# Side-chain requirements of an antibody Fv directed at ribosomal protein eL31

The surface covered by the antibody Fv combined loops bearing mostly nonpolar side chains with helices carrying a tryptophan and several charged residues. It belonged to the large ribosomal subunit protein eL31 of *Methanothermobacter thermautotrophicus*.

Target sequence: MERIYVIPLRKAKNVPRTIRAPKAVKIVREFLMKHMKADTVKLDESINEKLWERGIQKIPPRIKVKAVKDEDGVVEATLEE

Starting Fv: VH: QITLKESGPTLVKPTQTLTLTCTVSGFSVSDYFMHWIRQPPGKALEWLGVIFDNGNKYYNAAFMSRLTITKDNSKNQVVLTMNNMDPVDTATYYCARSTREGFDLDYWGQGTLVTVSS VL: DIQMTQSPSSLSASVGDRVTITCKASQDISDNLAWYQQKPGKAPKLLIYDASKRFTGVPDRFSGSGYGTDFTFTISSLQPEDIATYFCQQYYNLPVTFGQGTKLEIK

Predicted complex (target, then binder):
């Protein structure tokens, strides 16, 4: 099963600046777990690099990802341009 | 199996520099956040700092003037250096990891007791 | 820095008892709280993260609850192997900080 999502990241700005990029990574993973009904989500390095692109404190307002759920129920996600 | 092990001297004299190495297996230090924590005898745990997956660092302000954390991705090691040791720095030192999503510490090393005395 | 106040500092209970430990944060930390078990001479082990989620392999008798400033850790039916010190940790802001710990003994 394959889906493309645009995931808003504004909730990461509600946490202290010292933890924003890690929080954004968590938001992406939890979003995919919920919307794809999966317990395991693997984020490609392309997603991590995008979220950290401007350092730990400056995150993008949203991120577009492609997520593929395999027959074992594992979701793999990559950055979508 | 995920393991972390601290190694280095167990006795250090006042004013000397402590160097501890954390060697890990079962995961790559390039994929996780690596932390150093210490526990003085009979006291609460104290967080020293973190080195992120990308090599950026954040130190506890209480220690940042004496503290350096580095890592070697090829050796799967993280190194703590702490200058100008004092008897109050006597503690068990732990390395631990967290995922890229936060700072809860899912696996810890066994710890190593470092005694600072003349 | 965010201070974590844990209570009680020690407690003694019988096998099969329900055990409750509390942790209070000096400010709102959302659900960014973890609970650890540390047996004498051993590394700490993560039990609960995000206030209420059990870490992999952790038995069902361990649970956590709370949000904001007040958090509770519960062992529903105490077992002999649960003798340990338990402590909480906030990770809402750096530096992360820990409670002083609760030493649990079996009567």
């Amino acid at each position: 099963m394959e889906r493309i999502y645009v995931i808003p990241l504004r909730k990461a700005k509600n946490v202290p600046r010292t933890i924003r990029a890690p929080k954004a990574v968590k938001i992406v993973r939890e979003f995919l777990m919920k919307h794809m009904k999966a317990d395991t989500v693997k984020l490609d390095e392309s997603i991590n690099e995008k979220l950290w692109e401007r350092g730990i404190q400056k995150i993008p307002p949203r991120i577009k990802v492609k997520a593929v759920k395999d027959e074992d129920g594992v979701v793999e996600a990559t950055l979508e341009e | 199996q995920i393991t972390l092990k601290e190694s280095g001297p167990t006795l250090v004299k006042p004013t000397q520099t402590l160097t501890l190495t954390c060697t890990v297996s079962g995961f790559s230090v390039s994929d996780y956040f690596m932390h150093w924590i210490r526990q003085p005898p009979g006291k609460a745990l104290e967080w020293l700092g973190v080195i992120f997956d990308n090599g950026n660092k954040y130190y506890n302000a209480a220690f940042m003037s004496r503290l350096t954390i580095t890592k070697d991705n090829s050796k799967n090691q993280v190194v703590l250096t702490m200058n100008n040791m004092d008897p109050v720095d006597t503690a068990t030192y732990y390395c631990a990891r967290s995922t890229r999503e936060g700072f809860d510490l899912d696996y810890w090393g066994q710890g190593t007791l470092v005694t600072v005395s003349s | 820095d965010i201070q974590m106040t844990q209570s009680p500092s020690s407690l003694s209970a019988s096998v099969g008892d329900r055990v409750t430990i509390t942790c209070k944060a000096s400010q709102d930390i959302s659900d960014n709280l973890a609970w650890y078990q540390q047996k004498p001479g051993k590394a700490p082990k993560l039990l609960i993260y995000d206030a209420s989620k059990r870490f992999t392999g952790v038995p069902d008798r361990f649970s956590g609850s709370g949000y904001g400033t007040d958090f509770t850790f519960t062992i529903s039916s105490l077992q002999p192997e649960d003798i340990a010190t338990y402590f909480c940790q906030q990770y809402y802001n750096l530096p992360v900080t820990f409670g002083q710990g609760t030493k649990l003994e079996i009567k």

All structures and binding outcomes were computed predictions, not measured results. Each candidate carried one mutation and was compared with the parent, the best design at that point. Binder residues are prefixed VH or VL, unprefixed residues belong to the target, and numbering runs sequentially along each chain.

## 1. VL Y92W

The mutation VL Y92W, in CDR-L3, ranked higher than the starting design. Tyrosine had rested against target P16 alone, whereas tryptophan covered both V15 and P16, and the backbone of VL L94 gained a hydrogen bond to T18. The larger ring probably made fuller use of this nonpolar stretch of loop. The candidate became the parent.

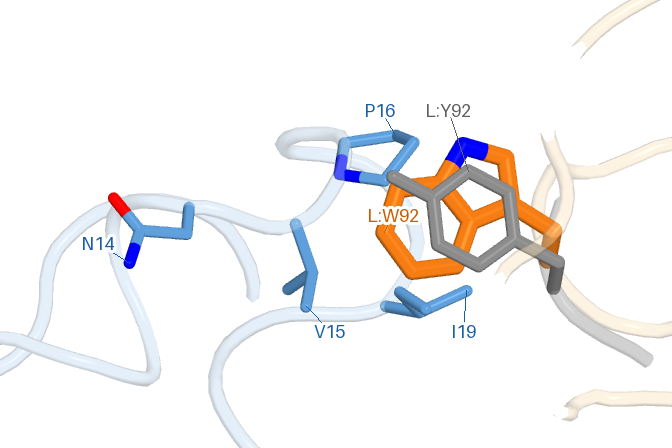
VL Y92W beside target N14, V15, P16 and I19, with the old side chain in gray, the new one in orange and target residues in blue. Only one of the repeated predictions is pictured each time, with dashes for its possible hydrogen bonds; only those that persist from model to model count as bonds in the text.

## 2. VL N93I

With VL N93I, at the next position in CDR-L3, predicted binding was much weaker. Asparagine had lain against P16 and hydrogen-bonded to T18; with isoleucine, the Fv could not be placed reliably. Isoleucine's side chain cannot form that bond, which may explain the loss.

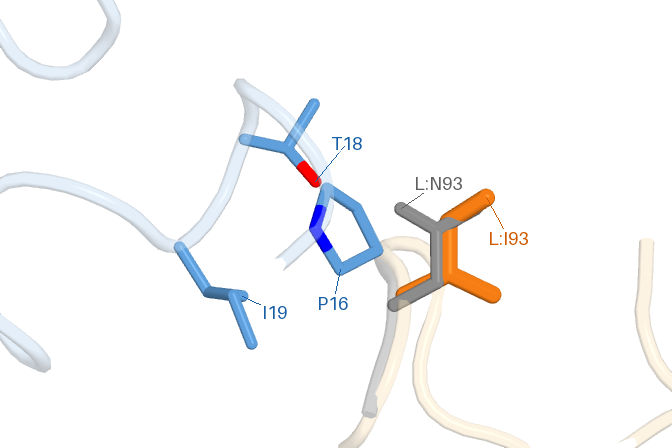
VL N93I with target P16, T18 and I19.

## 3. VH E101D

In CDR-H3, VH E101D ranked far lower than the parent. Glutamate had stretched along V25, K26 and R29 and formed a salt bridge with R29, while the aspartate candidate had no dependable binding mode. Since aspartate keeps the charge but is one methylene shorter, reach appeared to matter here.

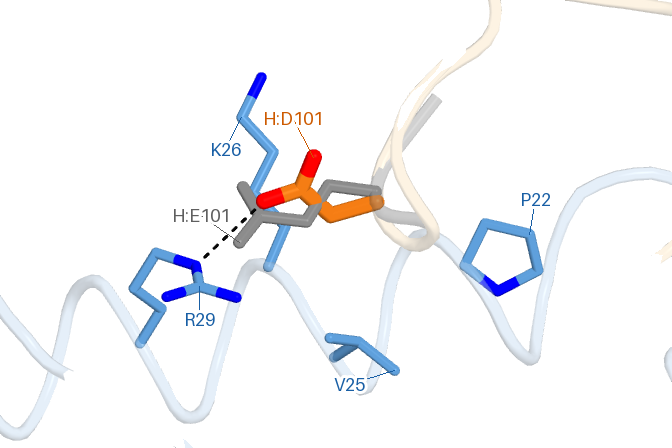
VH E101D with target P22, V25, K26 and R29.

## 4. VH D53K

The charge reversal VH D53K, in CDR-H2, had a large negative predicted effect. Aspartate had hydrogen-bonded to N48 while lying close to the similarly charged E45. Lysine could in principle have paired with E45, yet the modelled complex became uncertain. The bond to N48 may have been worth more than relief from repulsion.

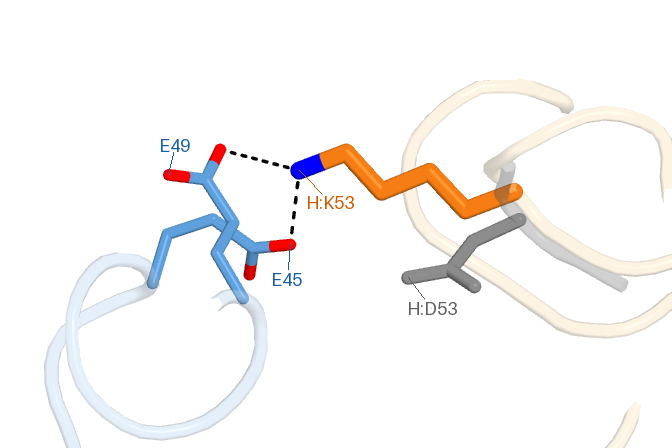
VH D53K near target E45 and E49, with the parent superimposed on the new pose.

## 5. VL N32L

VL N32L, in CDR-L1, gave a better predicted binder. Asparagine had made no consistent contact with the target, and leucine only grazed I19 and K26. A nonpolar side chain may have suited the isoleucine and the aliphatic part of the lysine, although such marginal contacts explained little. The mutation was carried forward alongside VL Y92W.

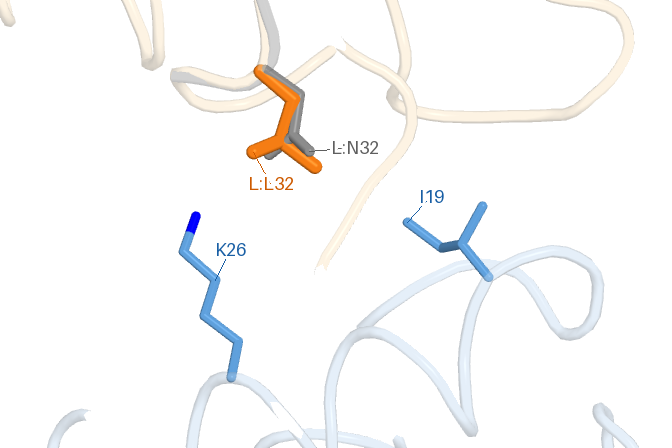
VL N32L with target I19 and K26.

## 6. VL N93S

The candidate carrying VL N93S ranked lower than the new parent. Serine preserved the contact with P16 but lost the hydrogen bond to T18, presumably because it was too short. Together with the isoleucine result, this suggested that the position needed both the polarity and the length of asparagine.

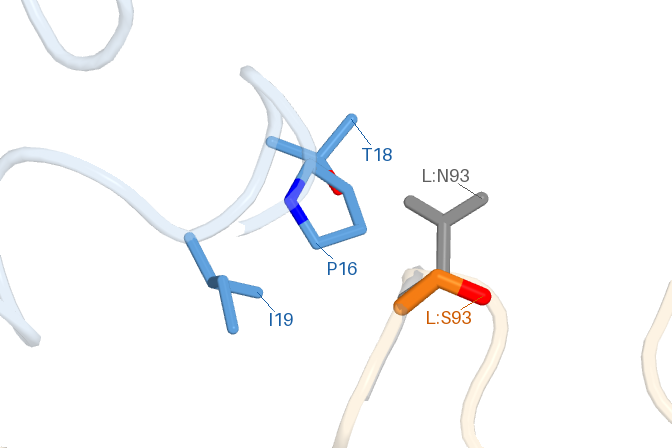
VL N93S beside target P16, T18 and I19.

## 7. VH R100S

VH R100S, in CDR-H3, resulted in a far poorer predicted binder. Arginine had formed a salt bridge with E45 and leaned on N48, and no trustworthy arrangement emerged with serine. A short, neutral side chain could probably replace neither contact. It also removed a positive charge from a region where VH D31 and VH D53 both approached the acidic E45.

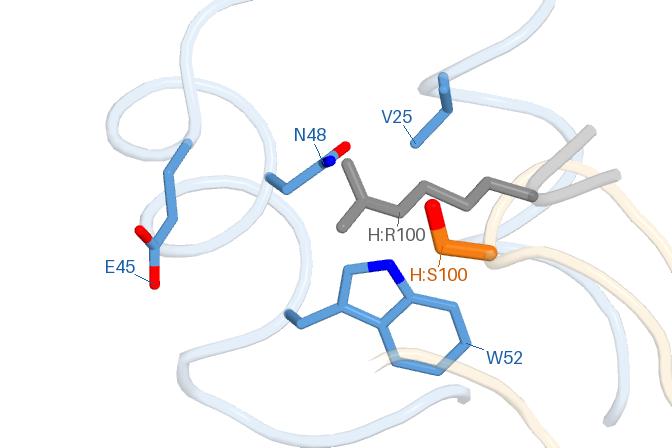
VH R100S with target V25, E45, N48 and W52.

## 8. VH E101I

With VH E101I, predicted binding was much weaker. Glutamate's contacts along V25, K26 and R29 gave way to a poorly defined complex. Isoleucine offers nonpolar surface but no carboxylate for R29, so hydrophobic character alone seemed insufficient against this basic helix.

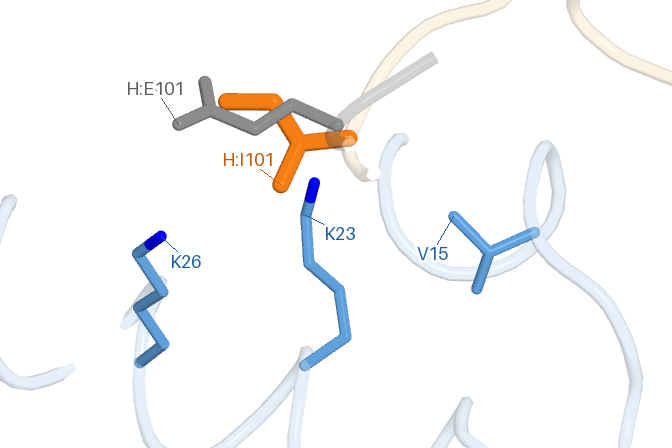
VH E101I near target V15, K23 and K26, with the parent overlaid on the new pose.

## 9. VH E101D

VH E101D, now made in the parent containing VL L32, again ranked far lower. As before, shortening the side chain that paired with R29 left the Fv without a reliable placement. The change in CDR-L1 had evidently not relaxed the need for glutamate's length.

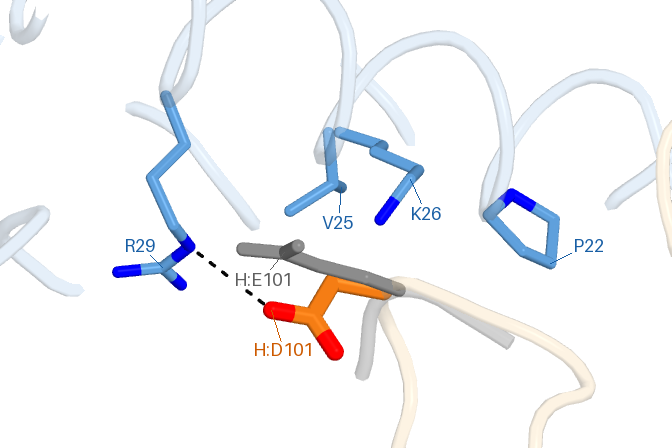
VH E101D beside target P22, V25, K26 and R29.

## 10. VL W92K

The predicted effect of VL W92K was strongly negative. Tryptophan had covered V15 and P16, whereas the lysine candidate yielded no convincing complex. A flexible, charged chain was probably a poor substitute for a broad ring against these nonpolar residues.

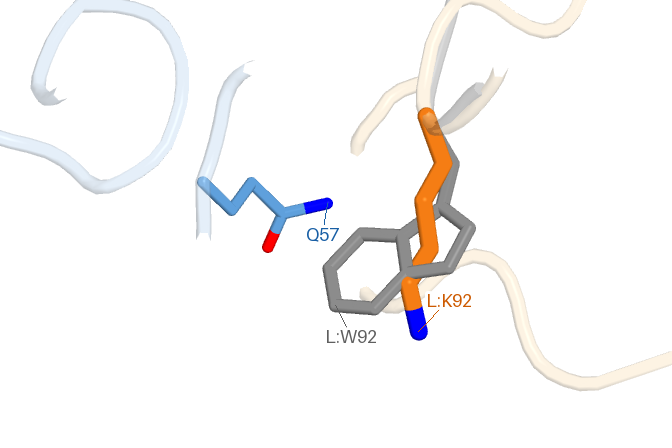
VL W92K near target Q57, with the parent superimposed on the new pose.

## 11. VH G102W

Introducing VH G102W into CDR-H3 made a much poorer predicted binder. Glycine had only brushed P22, and with tryptophan the position of the Fv became uncertain. The residue lay between VH E101 and VH F103, both pressed against the target, so there may have been no room for an indole ring. The loop may also have depended on glycine's backbone flexibility.

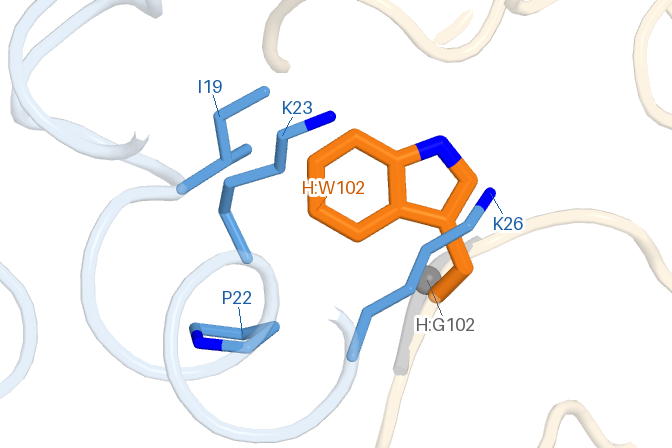
VH G102W with target I19, P22, K23 and K26.

## 12. VH D53L

VH D53L ranked lower than the parent. Leucine removed the like charge near E45 but gave up the hydrogen bond to N48, making only glancing contact with either residue. VH F33 also lost its contact with P22. These losses apparently outweighed any electrostatic benefit.

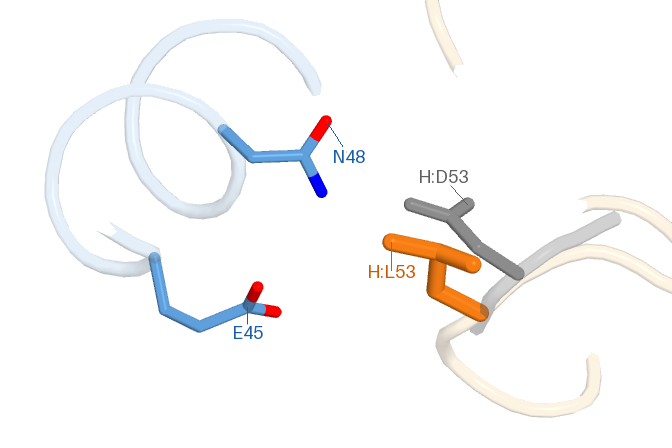
VH D53L with target E45 and N48.

## 13. VH D53S

For VH D53S, predicted binding was far weaker. Aspartate had bonded to N48, whereas serine, though also polar, supported no well-defined complex. All three replacements at this position were consistent with a need for aspartate's hydrogen bond, but the contacts did not explain why leucine cost less than serine.

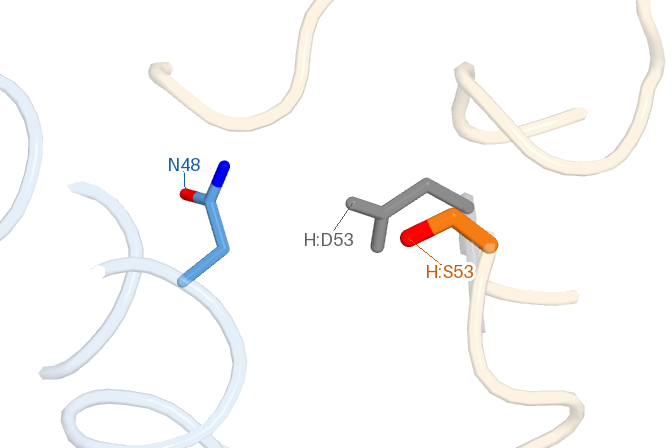
VH D53S beside target N48.

## 14. VL W92I

The candidate with VL W92I ranked about level with the parent. The Fv adopted a different pose, however: where tryptophan had covered V15 and P16, isoleucine lay against target F31 and formed a backbone-to-backbone hydrogen bond with V6. The tie therefore did not show that isoleucine could replace tryptophan at the original site. The parent was retained.

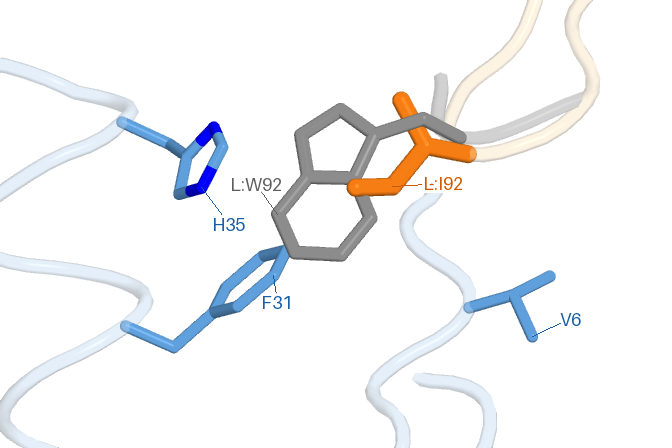
VL W92I near target V6, F31 and H35, with the parent overlaid on the new pose.

## 15. VH F103Y

VH F103Y, in CDR-H3, had a positive predicted effect. Tyrosine kept phenylalanine's contacts with I19 and P22, extended them to T18, and hydrogen-bonded to the T18 backbone. The added hydroxyl probably satisfied a polar group in the loop without sacrificing the ring's nonpolar fit. This candidate became the parent.

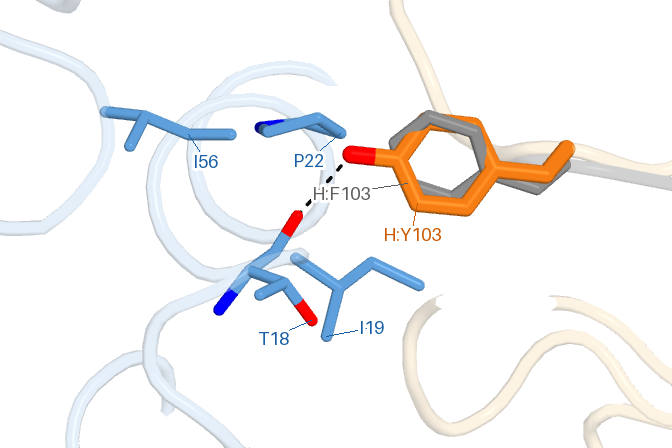
VH F103Y with target T18, I19, P22 and I56.

## 16. VL Y91E

In CDR-L3, VL Y91E produced a poorer predicted binder. Both side chains merely skimmed I19, but VH Y103 lost its contact with P22, and VL D50 no longer lay near the like-charged E30. The latter change should, if anything, have helped, so the cost may have come from losing a ring that supported the neighbouring CDR-H3.

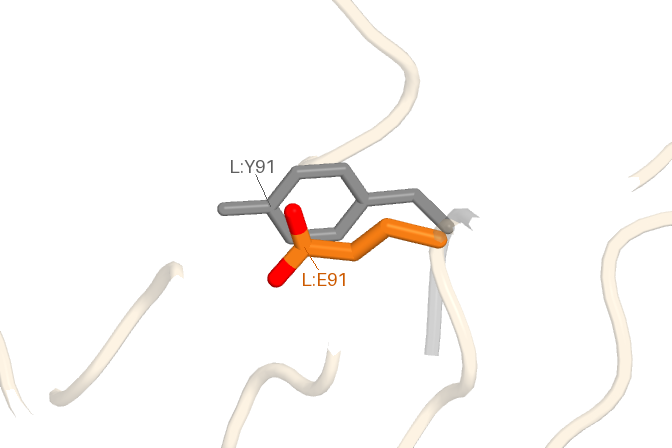
VL Y91E, with no target residue near enough to be drawn.

## 17. VH Y103N

VH Y103N ranked far lower than the parent. Tyrosine had spanned T18, I19 and P22 and bonded to the T18 backbone; with asparagine, no binding mode could be assigned with confidence. Asparagine can donate hydrogen bonds but lacks the ring shared by phenylalanine and tyrosine, suggesting that aromatic bulk was the main requirement.

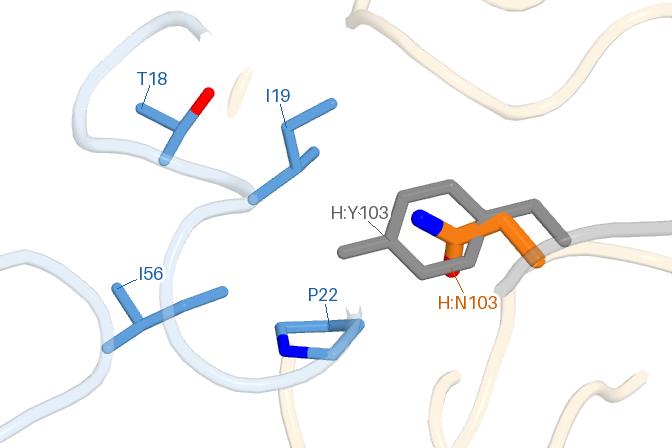
VH Y103N with target T18, I19, P22 and I56.

## The resulting design and the preferences of the site

The best design was candidate 15, which combined VL Y92W, VL N32L and VH F103Y. It ranked far higher than the starting Fv, although its interface was predicted with only moderate confidence.

Final Fv: VH: QITLKESGPTLVKPTQTLTLTCTVSGFSVSDYFMHWIRQPPGKALEWLGVIFDNGNKYYNAAFMSRLTITKDNSKNQVVLTMNNMDPVDTATYYCARSTREGYDLDYWGQGTLVTVSS VL: DIQMTQSPSSLSASVGDRVTITCKASQDISDLLAWYQQKPGKAPKLLIYDASKRFTGVPDRFSGSGYGTDFTFTISSLQPEDIATYFCQQYWNLPVTFGQGTKLEIK

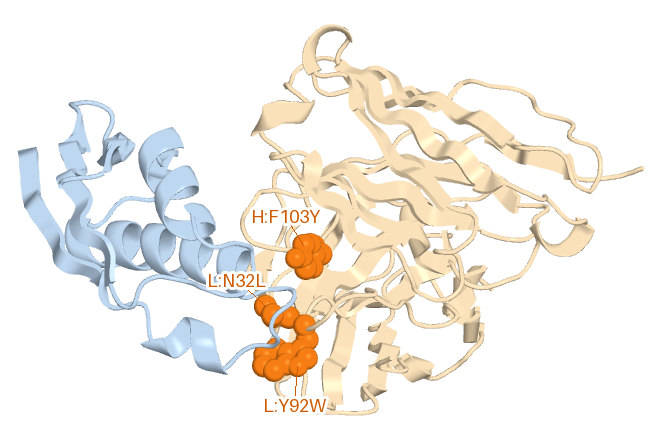
The final complex, with the target in pale blue, the binder in pale orange and side chains that differ from the start as orange spheres.

From V15 to P22, the predictions favored broad aromatic rings supported by hydrogen bonds to T18. Tryptophan at VL 92 covered V15 and P16, tyrosine at VH 103 spanned T18, I19 and P22, and asparagine at VL 93 bonded to T18. At the margin, leucine was preferred to asparagine at VL 32, and tyrosine to glutamate at VL 91.

Against the helices, they favored charged side chains of matching reach: glutamate at VH 101 for R29, arginine at VH 100 for E45, and aspartate at VH 53 for N48. VH F33 and VH F52 covered target W52, and VL D50 and VL K53 paired with K26 and E30, but these positions were not varied.

The predictions disfavored shortening or neutralizing the CDR-H3 salt-bridge partners, placing tryptophan at VH 102, and exchanging the rings at VL 92 or VH 103 for charged or small polar side chains. They also favored keeping the hydrogen-bonding residues at VL 93 and VH 53, even though the latter sat beside a like charge.